# Designing an antibody Fv against Transporter

Sequence of the target, Transporter: MTEQNTNPLHGVTLEQILNTLVQHYEWSGLAERIDIRCFKSDPSIKSSLTFLRKTPWAREKVEKLYVKLMRTKRPL

Starting Fv, numbered sequentially along each chain: VH: QVQLVQSGAEVKKPGASVKVSCKAFGYTFTKYYMHWVRQAPGQGLEWVGWIMLKFDQKNYAQKFQGRVTMTRDTSISTAYMELSRLRSDDTAVYYCARAYLPFLPLDIWGQGTMVTVSS VL: DIQMTQSPSSVSASVGDRVTIACRASESINNSLNWYQQRPGKAPQLLIYAADNLLSGVPSRFSGSGSGTDFTLTINSLQPEDFATYYCQQDNFKPYTFGGGTKLEIK

Predicted starting complex, target first:
Amino acid sequence: MTEQNTNPLHGVTLEQILNTLVQHYEWSGLAERIDIRCFKSDPSIKSSLTFLRKTPWAREKVEKLYVKLMRTKRPL
Amino acid sequence: QVQLVQSGAEVKKPGASVKVSCKAFGYTFTKYYMHWVRQAPGQGLEWVGWIMLKFDQKNYAQKFQGRVTMTRDTSISTAYMELSRLRSDDTAVYYCARAYLPFLPLDIWGQGTMVTVSS
Amino acid sequence: DIQMTQSPSSVSASVGDRVTIACRASESINNSLNWYQQRPGKAPQLLIYAADNLLSGVPSRFSGSGSGTDFTLTINSLQPEDFATYYCQQDNFKPYTFGGGTKLEIK
């Protein structure tokens, strides 16, 4: 299988994933797509990383959203 | 109108450093990545790296790792590329170009900055 | 690194001609292939992204095709403003590499 050669998560830290998602969706768009409080109430990269590192189900949702985004090929 | 405006031409001696600026107009600067691409005289295009403009996060081509530094000042919508320990084969036009995501195409380019490295 | 090979390196053609430019990747890049036009003394401009999608505002005489490793840019009915150098570029694997360019000259 060649999926590992095209895996967007390869070599990417959780912080890099979150930075990308926040730049693209902003906090409000991210909160619309993943319903967790740290994206709504006084959101920050630091607080969200702390939560996601402790919370595997939330981390998985964030990683899946990132993979979906990185597979989208469109200009503005 | 959307545009990228780069600093003027530079002439440098080998061993020096150069810092090129790229100012964005007409769009939300921090929604994009800035790529840097160079073109030696009479030659093709070479990708140098990108910087994420909201969160000062960078990725450089391995060839330039250790010699290039990309920065930005979001308060003036300006990206910078600094290349150190210049050699004659660094002589090129250096372009900034924006992308919405790092793998998306480069839809708006600056006019280019000629950097000449000569003794 | 993914090597991108363009052919031909130059082509002479007349206004009204149809021209096809080829680009080959050293490994599969799926449809992650962009085409740029560079007029003399100017910055490159994006024409086509994701192999076959025309950027808004690009004339319909331009078209792209291909996937995997083999891609083409076709220009139907050349116009005077089309005489330029054309570059393909992959954005599937870092570093994002460009082809060597194809210079399209007036015959």

All structures and binding outcomes here are predicted by computation, not measured.

1. Should heavy-chain L104S go into the affinity-maturation round? Leu104, in CDR-H3, rests against target Lys73 and Arg74. Prediction: Optional; binding seems unaffected, and the starting design stays. Serine only grazes target Thr72 and Arg74, but its loop neighbours pick up target Met70, Arg74 and Pro75, which may offset the smaller side chain.

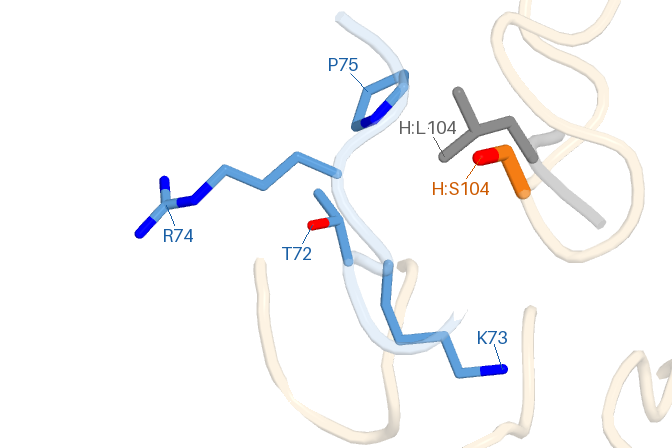
Heavy-chain L104S beside target Thr72 to Pro75, with the old side chain gray, the new one orange and target residues blue. The close-ups each come from a single predicted structure, whose polar contacts are dashed; some don't hold up in repeat predictions, and the text doesn't count them.

2. True or false: heavy-chain F55T/Q57H strengthens binding. In CDR-H2, Phe55 lies against target Asn19, Val22 and Ile45, while Gln57 touches target Gln16 and hydrogen-bonds to Asn19. Prediction: False; binding gets much weaker, and the mutant is dropped. It cannot be placed reliably on the target. Threonine is probably too small to cover the partly hydrophobic patch beneath the ring, though Q57H may also contribute.

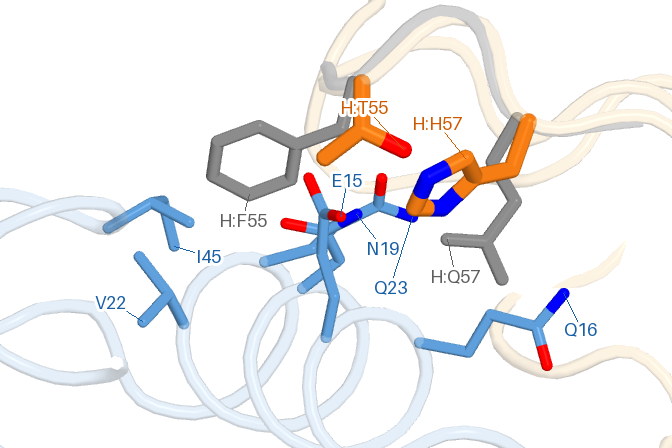
Heavy-chain F55T/Q57H, laid onto the earlier design's pose, near target Gln16, Asn19, Val22 and Ile45.

3. Briefly: what does heavy-chain L53H with light-chain S32E/Y49V do to binding? Heavy-chain Leu53 grazes target Gln23. Light-chain Ser32, in CDR-L1, hydrogen-bonds to target Lys73, and framework Tyr49 lies against target Pro75. Prediction: Impairs it severely, so none is kept. No dependable pose emerges. Aromatic rings pack well against proline, so losing the tyrosine is one possible cause among the three.

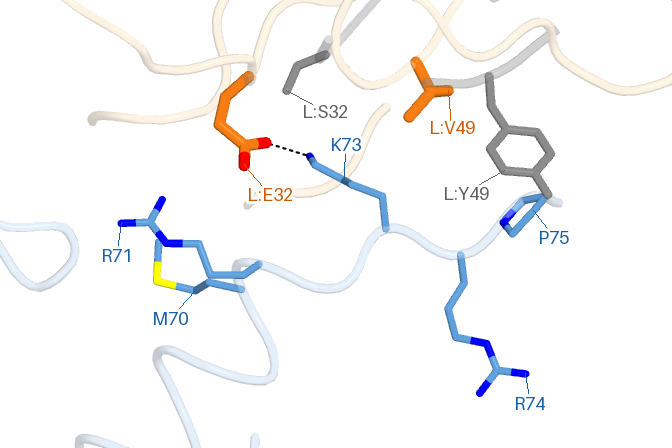
Light-chain S32E/Y49V near target Lys73, Arg74 and Pro75.

4. Should heavy-chain K54L with light-chain S32E go forward? Heavy-chain Lys54 touches target Gln23 and makes a backbone hydrogen bond to it, while light-chain Ser32 bonds to target Lys73. Prediction: No; the pair seems to undermine binding badly. Its pose is too uncertain to read. Glutamate looks like a natural partner for lysine, yet both mutants carrying S32E fare poorly. It might crowd the site or repel light-chain Asp91, which already pairs with that lysine, but it is never tested alone.

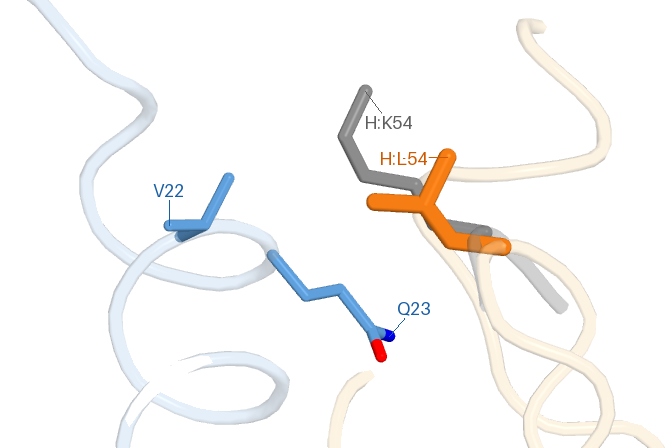
Heavy-chain K54L beside target Val22 and Gln23.

5. True or false: heavy-chain F103Q with light-chain N30R strengthens binding. Phe103, in CDR-H3, presses on target Met70; Asn30, in CDR-L1, has no steady partner. Prediction: True, binding improves, and this becomes the best design so far. Gln103 still touches target Met70, hydrogen-bonds to the backbone of Leu69 and Met70, and makes a backbone hydrogen bond to Lys73. Arg30 lands near target Arg71, a like-charge pairing with no obvious benefit. The new bonds may make up for the lost ring, but neither change can claim the gain alone.

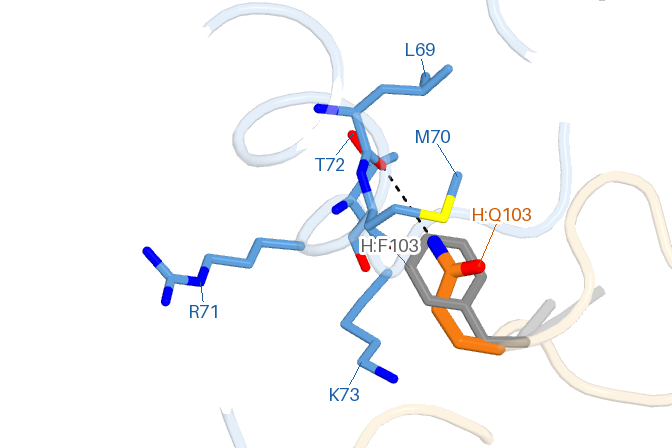
Heavy-chain F103Q beside target Leu69, Met70 and Lys73.

6. Briefly: light-chain N92Y and binding? Asn92, in CDR-L3, only skims target Asn5 and Thr6. Prediction: Impairs it, so asparagine stays. The tyrosine merely brushes target Asn7. Heavy-chain Pro102 gains contact with target Met70, but heavy-chain Met52 loses target Gln23 and light-chain Phe93 loses target Asn5. The bulky ring may disturb the fit without finding a surface of its own.

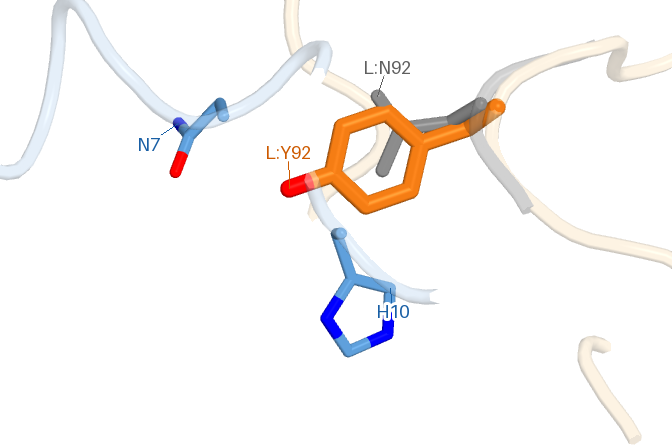
Light-chain N92Y near target Asn7 and His10, with the old binder laid onto the new pose.

7. Should heavy-chain L53I/L104Q with light-chain N92D join the maturation round? Heavy-chain Leu53 grazes target Gln23, and Leu104 lies along target Lys73 to Pro75; light-chain Asn92 skims target Asn5 and Thr6. Prediction: Optional; binding seems unaffected, and they are not carried forward. The new side chains make little or no contact. Compensation may come from heavy-chain Tyr100 reaching target Arg74, and from heavy-chain Pro105 and light-chain Tyr49 engaging target Leu76.

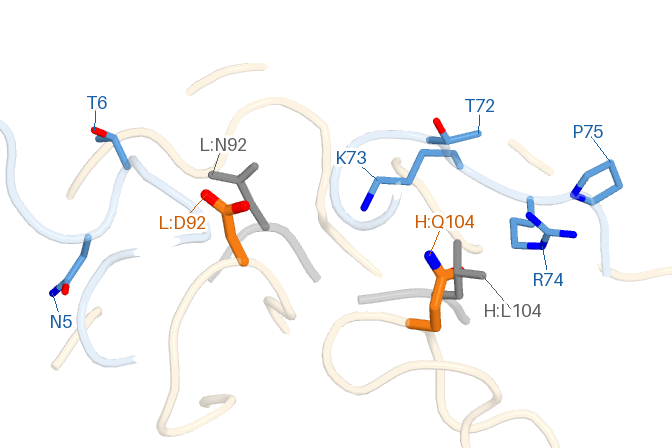
Heavy-chain L104Q and light-chain N92D with target Asn5, Thr6 and Thr72 to Pro75.

8. True or false: heavy-chain F55G/Y100H/L101G strengthens binding. Phe55 covers target Asn19, Val22 and Ile45. In CDR-H3, Tyr100 both touches and hydrogen-bonds to target His24, and Leu101 meets target Leu69. Prediction: False; binding gets far weaker, and the mutant is set aside. No trustworthy pose is found. The glycines remove hydrophobic side chains and may loosen both loops, though their effect cannot be separated from the histidine's.

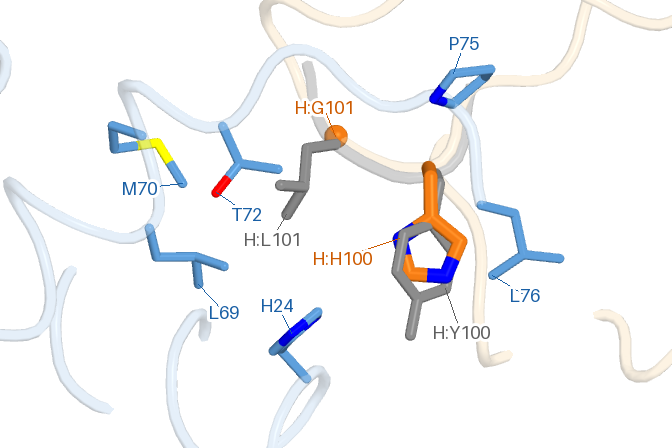
Heavy-chain Y100H/L101G, laid onto the earlier design's pose, near target His24 and Leu69.

9. Briefly: light-chain S32N/N92D and binding? Ser32 hydrogen-bonds to target Lys73, and Asn92 lightly touches target Asn5 and Thr6. Prediction: No real effect, so the best design so far stands. Asn32 keeps the hydrogen bond and also leans on the lysine, while Asp92 just reaches target Thr6. A small, neutral, polar side chain appears sufficient at position 32.

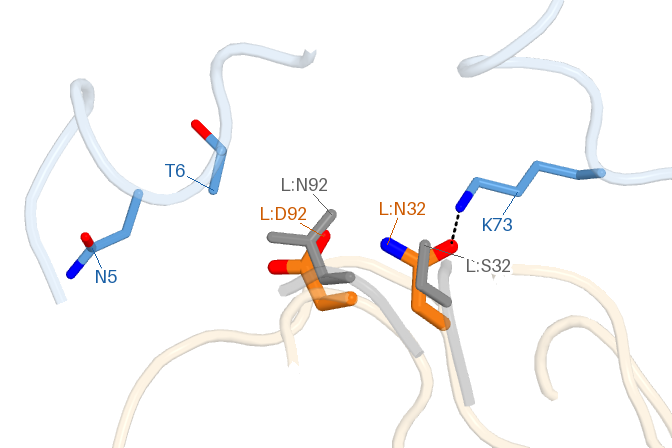
Light-chain S32N/N92D with target Asn5, Thr6 and Lys73.

10. Should heavy-chain T30H/F55S with light-chain Y49D go forward? Heavy-chain Thr30, in CDR-H1, grazes target Gln23, and Phe55 covers the patch around target Val22; light-chain Tyr49 meets target Pro75. Prediction: No; they seem to undermine binding severely. All three new residues make only glancing contact, and the pose shifts. Heavy-chain Gln57 moves its hydrogen bond from target Asn19 to Glu15, and light-chain Ser32 loses its bond to target Lys73. Trading two aromatic rings for small polar groups probably removes packing that holds the Fv in place.

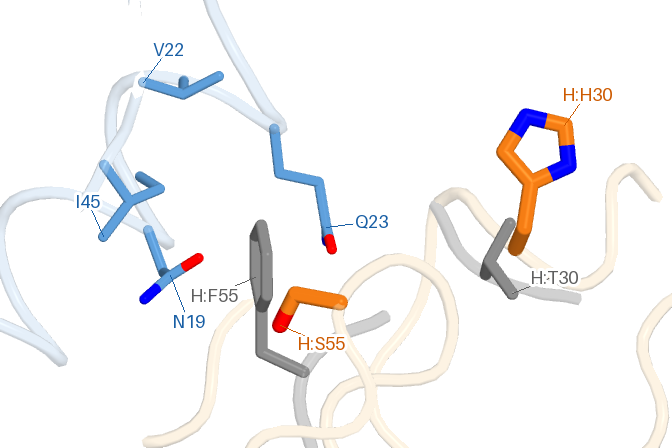
Heavy-chain T30H/F55S near target Asn19, Val22, Gln23 and Ile45.

11. True or false: heavy-chain Q103F with light-chain N53R/K94P strengthens binding. Heavy-chain Gln103 has hydrogen bonds with target Leu69, Met70 and Lys73. Light-chain Asn53, in CDR-L2, and Lys94, in CDR-L3, have no lasting contacts. Prediction: True, binding improves, and all three enter the best design so far. The restored Phe103 nestles against target Tyr66, Leu69 and Met70, keeping the backbone bond to Lys73. Arg53 hydrogen-bonds to that lysine's backbone, and Pro94 meets target Gly11 and Val12. Heavy-chain Gln57 trades its bond to target Asn19 for Glu15, and heavy-chain Phe55 slips off target Ile45. The broader hydrophobic packing and new light-chain contacts plausibly outweigh such losses, with the credit undivided.

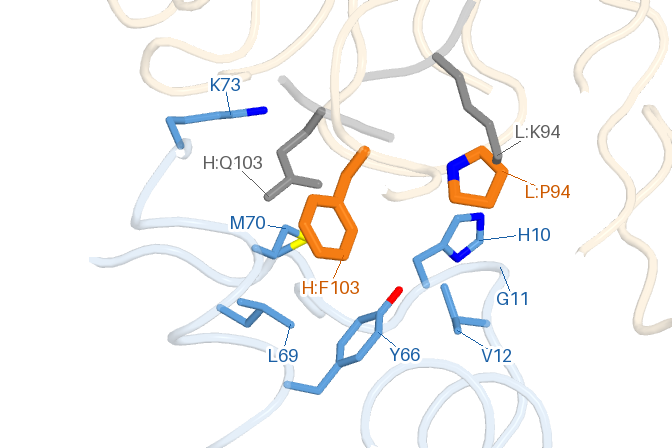
Heavy-chain Q103F and light-chain K94P with target Gly11, Val12, Tyr66, Leu69 and Met70.

12. Briefly: heavy-chain M52N and binding? Met52, in CDR-H2, lies across target Asn19, Thr20 and Gln23. Prediction: Improves it, giving a new best design so far. Asn52 hydrogen-bonds to target Gln23. Heavy-chain Tyr33, Phe55 and Gln57 gain packing against target Gln23, Ile45 and Gln16 respectively, while heavy-chain Lys54 and Phe55 stop packing against Gln23. This change comes alone, so the gain is its own. A compact amide probably suits this polar helix face better than methionine and lets its neighbours settle.

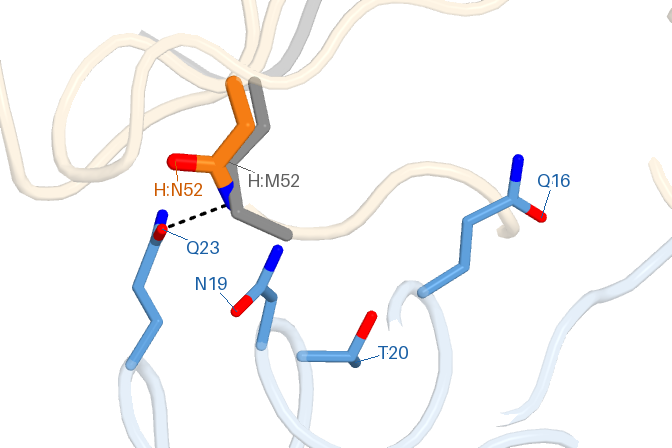
Heavy-chain M52N beside target Asn19, Thr20 and Gln23.

13. Should heavy-chain M34I/F103Q with light-chain F93Y go into the maturation round? Heavy-chain Met34 has no steady target contact, while Phe103 sits against target Thr20, Tyr66, Leu69 and Met70; light-chain Phe93 touches target His10. Prediction: No; they seem to undermine binding. Ile34 stays clear of the target and Tyr93 keeps His10, but Gln103 retains only Met70 and lacks the backbone bond to target Lys73. Losing the ring is the likeliest cause. Glutamine's worth may depend on its surroundings, since the hydrogen bonds it makes in mutant 5 do not return.

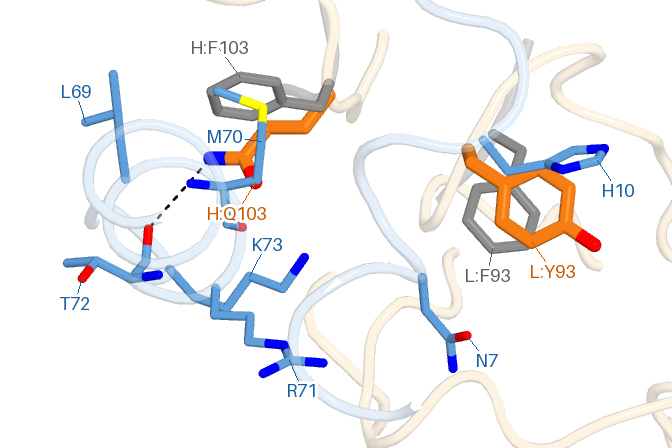
Heavy-chain F103Q and light-chain F93Y with target His10, Leu69, Met70 and Lys73.

14. True or false: heavy-chain F103Y with light-chain E27T/D91E strengthens binding. Heavy-chain Phe103 occupies the patch around target Leu69. Light-chain Glu27 skims target Gln4 and Thr6, and Asp91, in CDR-L3, forms a salt bridge with target Lys73. Prediction: False; binding gets much weaker, and nothing is kept. Tyr103 touches only target Met70, and neither Thr27 nor Glu91 holds a steady contact. Even conservative changes can be costly: the added hydroxyl may not fit the patch, and the longer acid may misplace its charge.

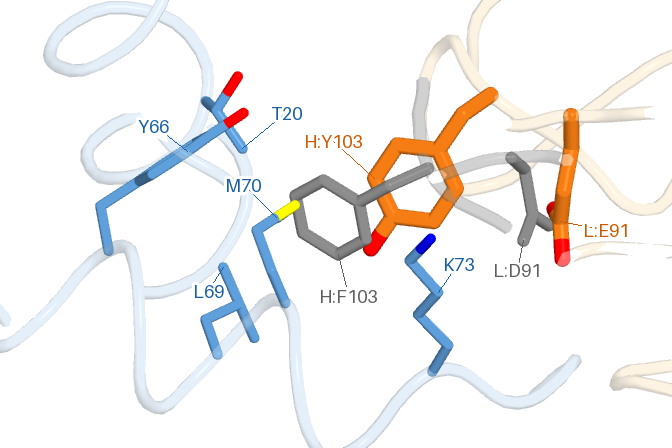
Heavy-chain F103Y and light-chain D91E with target Thr20, Tyr66, Leu69, Met70 and Lys73.

15. Briefly: light-chain D91Y/F93Y and binding? Asp91 pairs with target Lys73, and Phe93 rests on target His10. Prediction: Impairs it, so both are left out. Tyr93 keeps the histidine contact, and Tyr91 lies against the lysine but cannot balance its charge. Heavy-chain Phe103 and light-chain Arg53 also lose their hydrogen bonds to that lysine, suggesting that the salt bridge helps organize a wider network.

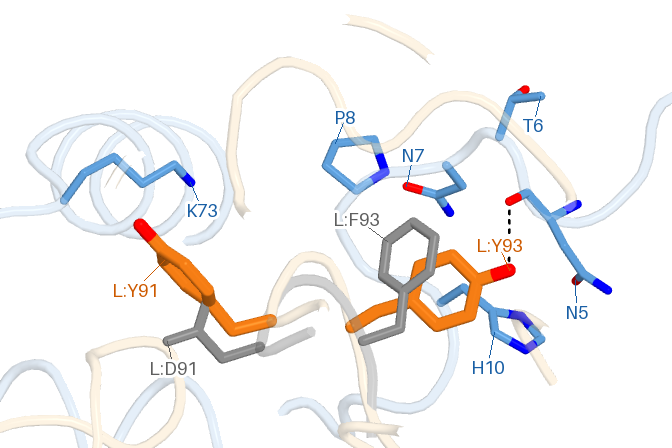
Light-chain D91Y/F93Y near target His10 and Lys73.

16. Should heavy-chain Y32N/Y100W go forward? Tyr32, in CDR-H1, grazes target Gln23, while Tyr100 lies against target His24 and hydrogen-bonds to it. Prediction: No; the pair seems to undermine binding greatly. Asn32 still grazes Gln23, but Trp100 leaves His24 for target Lys73 to Leu76. Heavy-chain Phe103 also loses target Thr20, Leu69 and its bond to Lys73. The larger ring probably displaces CDR-H3, although Y32N may share the blame.

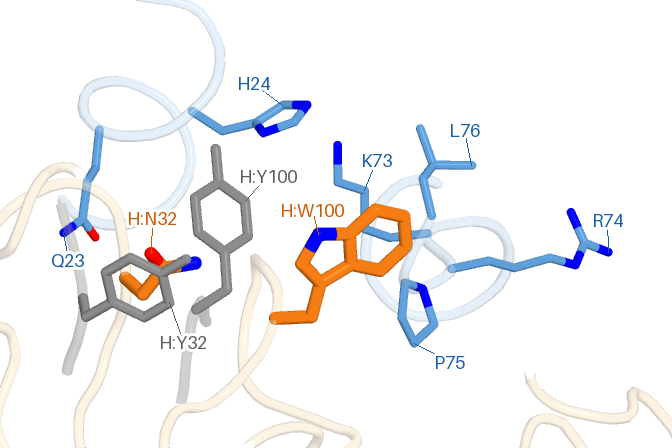
Heavy-chain Y32N/Y100W with target Gln23, His24 and Lys73 to Leu76.

The best design overall is mutant 12, which is predicted to bind far better than the start and has a confidently modelled interface. It carries heavy-chain M52N and light-chain N30R/N53R/K94P, with heavy-chain position 103 back at phenylalanine.

Its sequence: VH: QVQLVQSGAEVKKPGASVKVSCKAFGYTFTKYYMHWVRQAPGQGLEWVGWINLKFDQKNYAQKFQGRVTMTRDTSISTAYMELSRLRSDDTAVYYCARAYLPFLPLDIWGQGTMVTVSS VL: DIQMTQSPSSVSASVGDRVTIACRASESIRNSLNWYQQRPGKAPQLLIYAADRLLSGVPSRFSGSGSGTDFTLTINSLQPEDFATYYCQQDNFPPYTFGGGTKLEIK

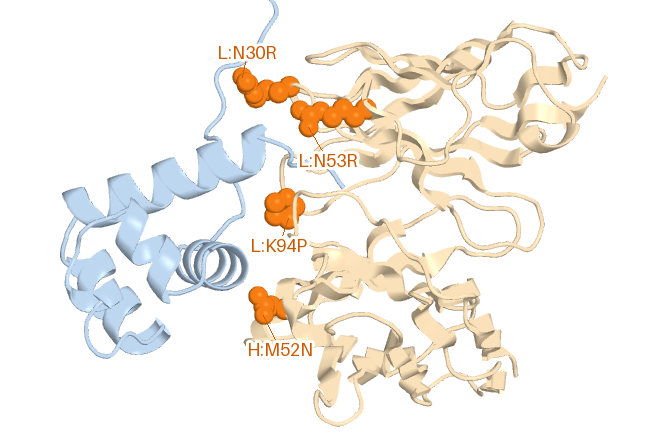
The final complex, with the target pale blue, the binder pale orange and side chains that differ from the start as orange spheres.

What does this target want from a binder? Along the target helix from Glu15 to His24, the predictions favor polar partners flanked by aromatic rings. Heavy-chain Asn52 bonds to target Gln23, heavy-chain Tyr33 and Tyr100 bond to target Thr20 and His24, and heavy-chain Phe55 covers target Val22 and Ile45. In the final setting, they favor phenylalanine at heavy-chain 103 against target Tyr66, Leu69 and Met70.

Around target Lys73, they favor the short acid of light-chain Asp91 and a small neutral hydrogen-bonding residue at light-chain 32, with light-chain Tyr49 covering target Pro75 and Leu76. Light-chain Arg30, Arg53 and Pro94 extend the interface, though none is tested alone. Heavy-chain 104 tolerates serine or glutamine, and light-chain 92 tolerates aspartate but not tyrosine.

Judging from combined changes, the predictions argue against shrinking heavy-chain Phe55 or light-chain Tyr49, replacing heavy-chain Tyr100 or light-chain Asp91, and putting glutamate at light-chain 32.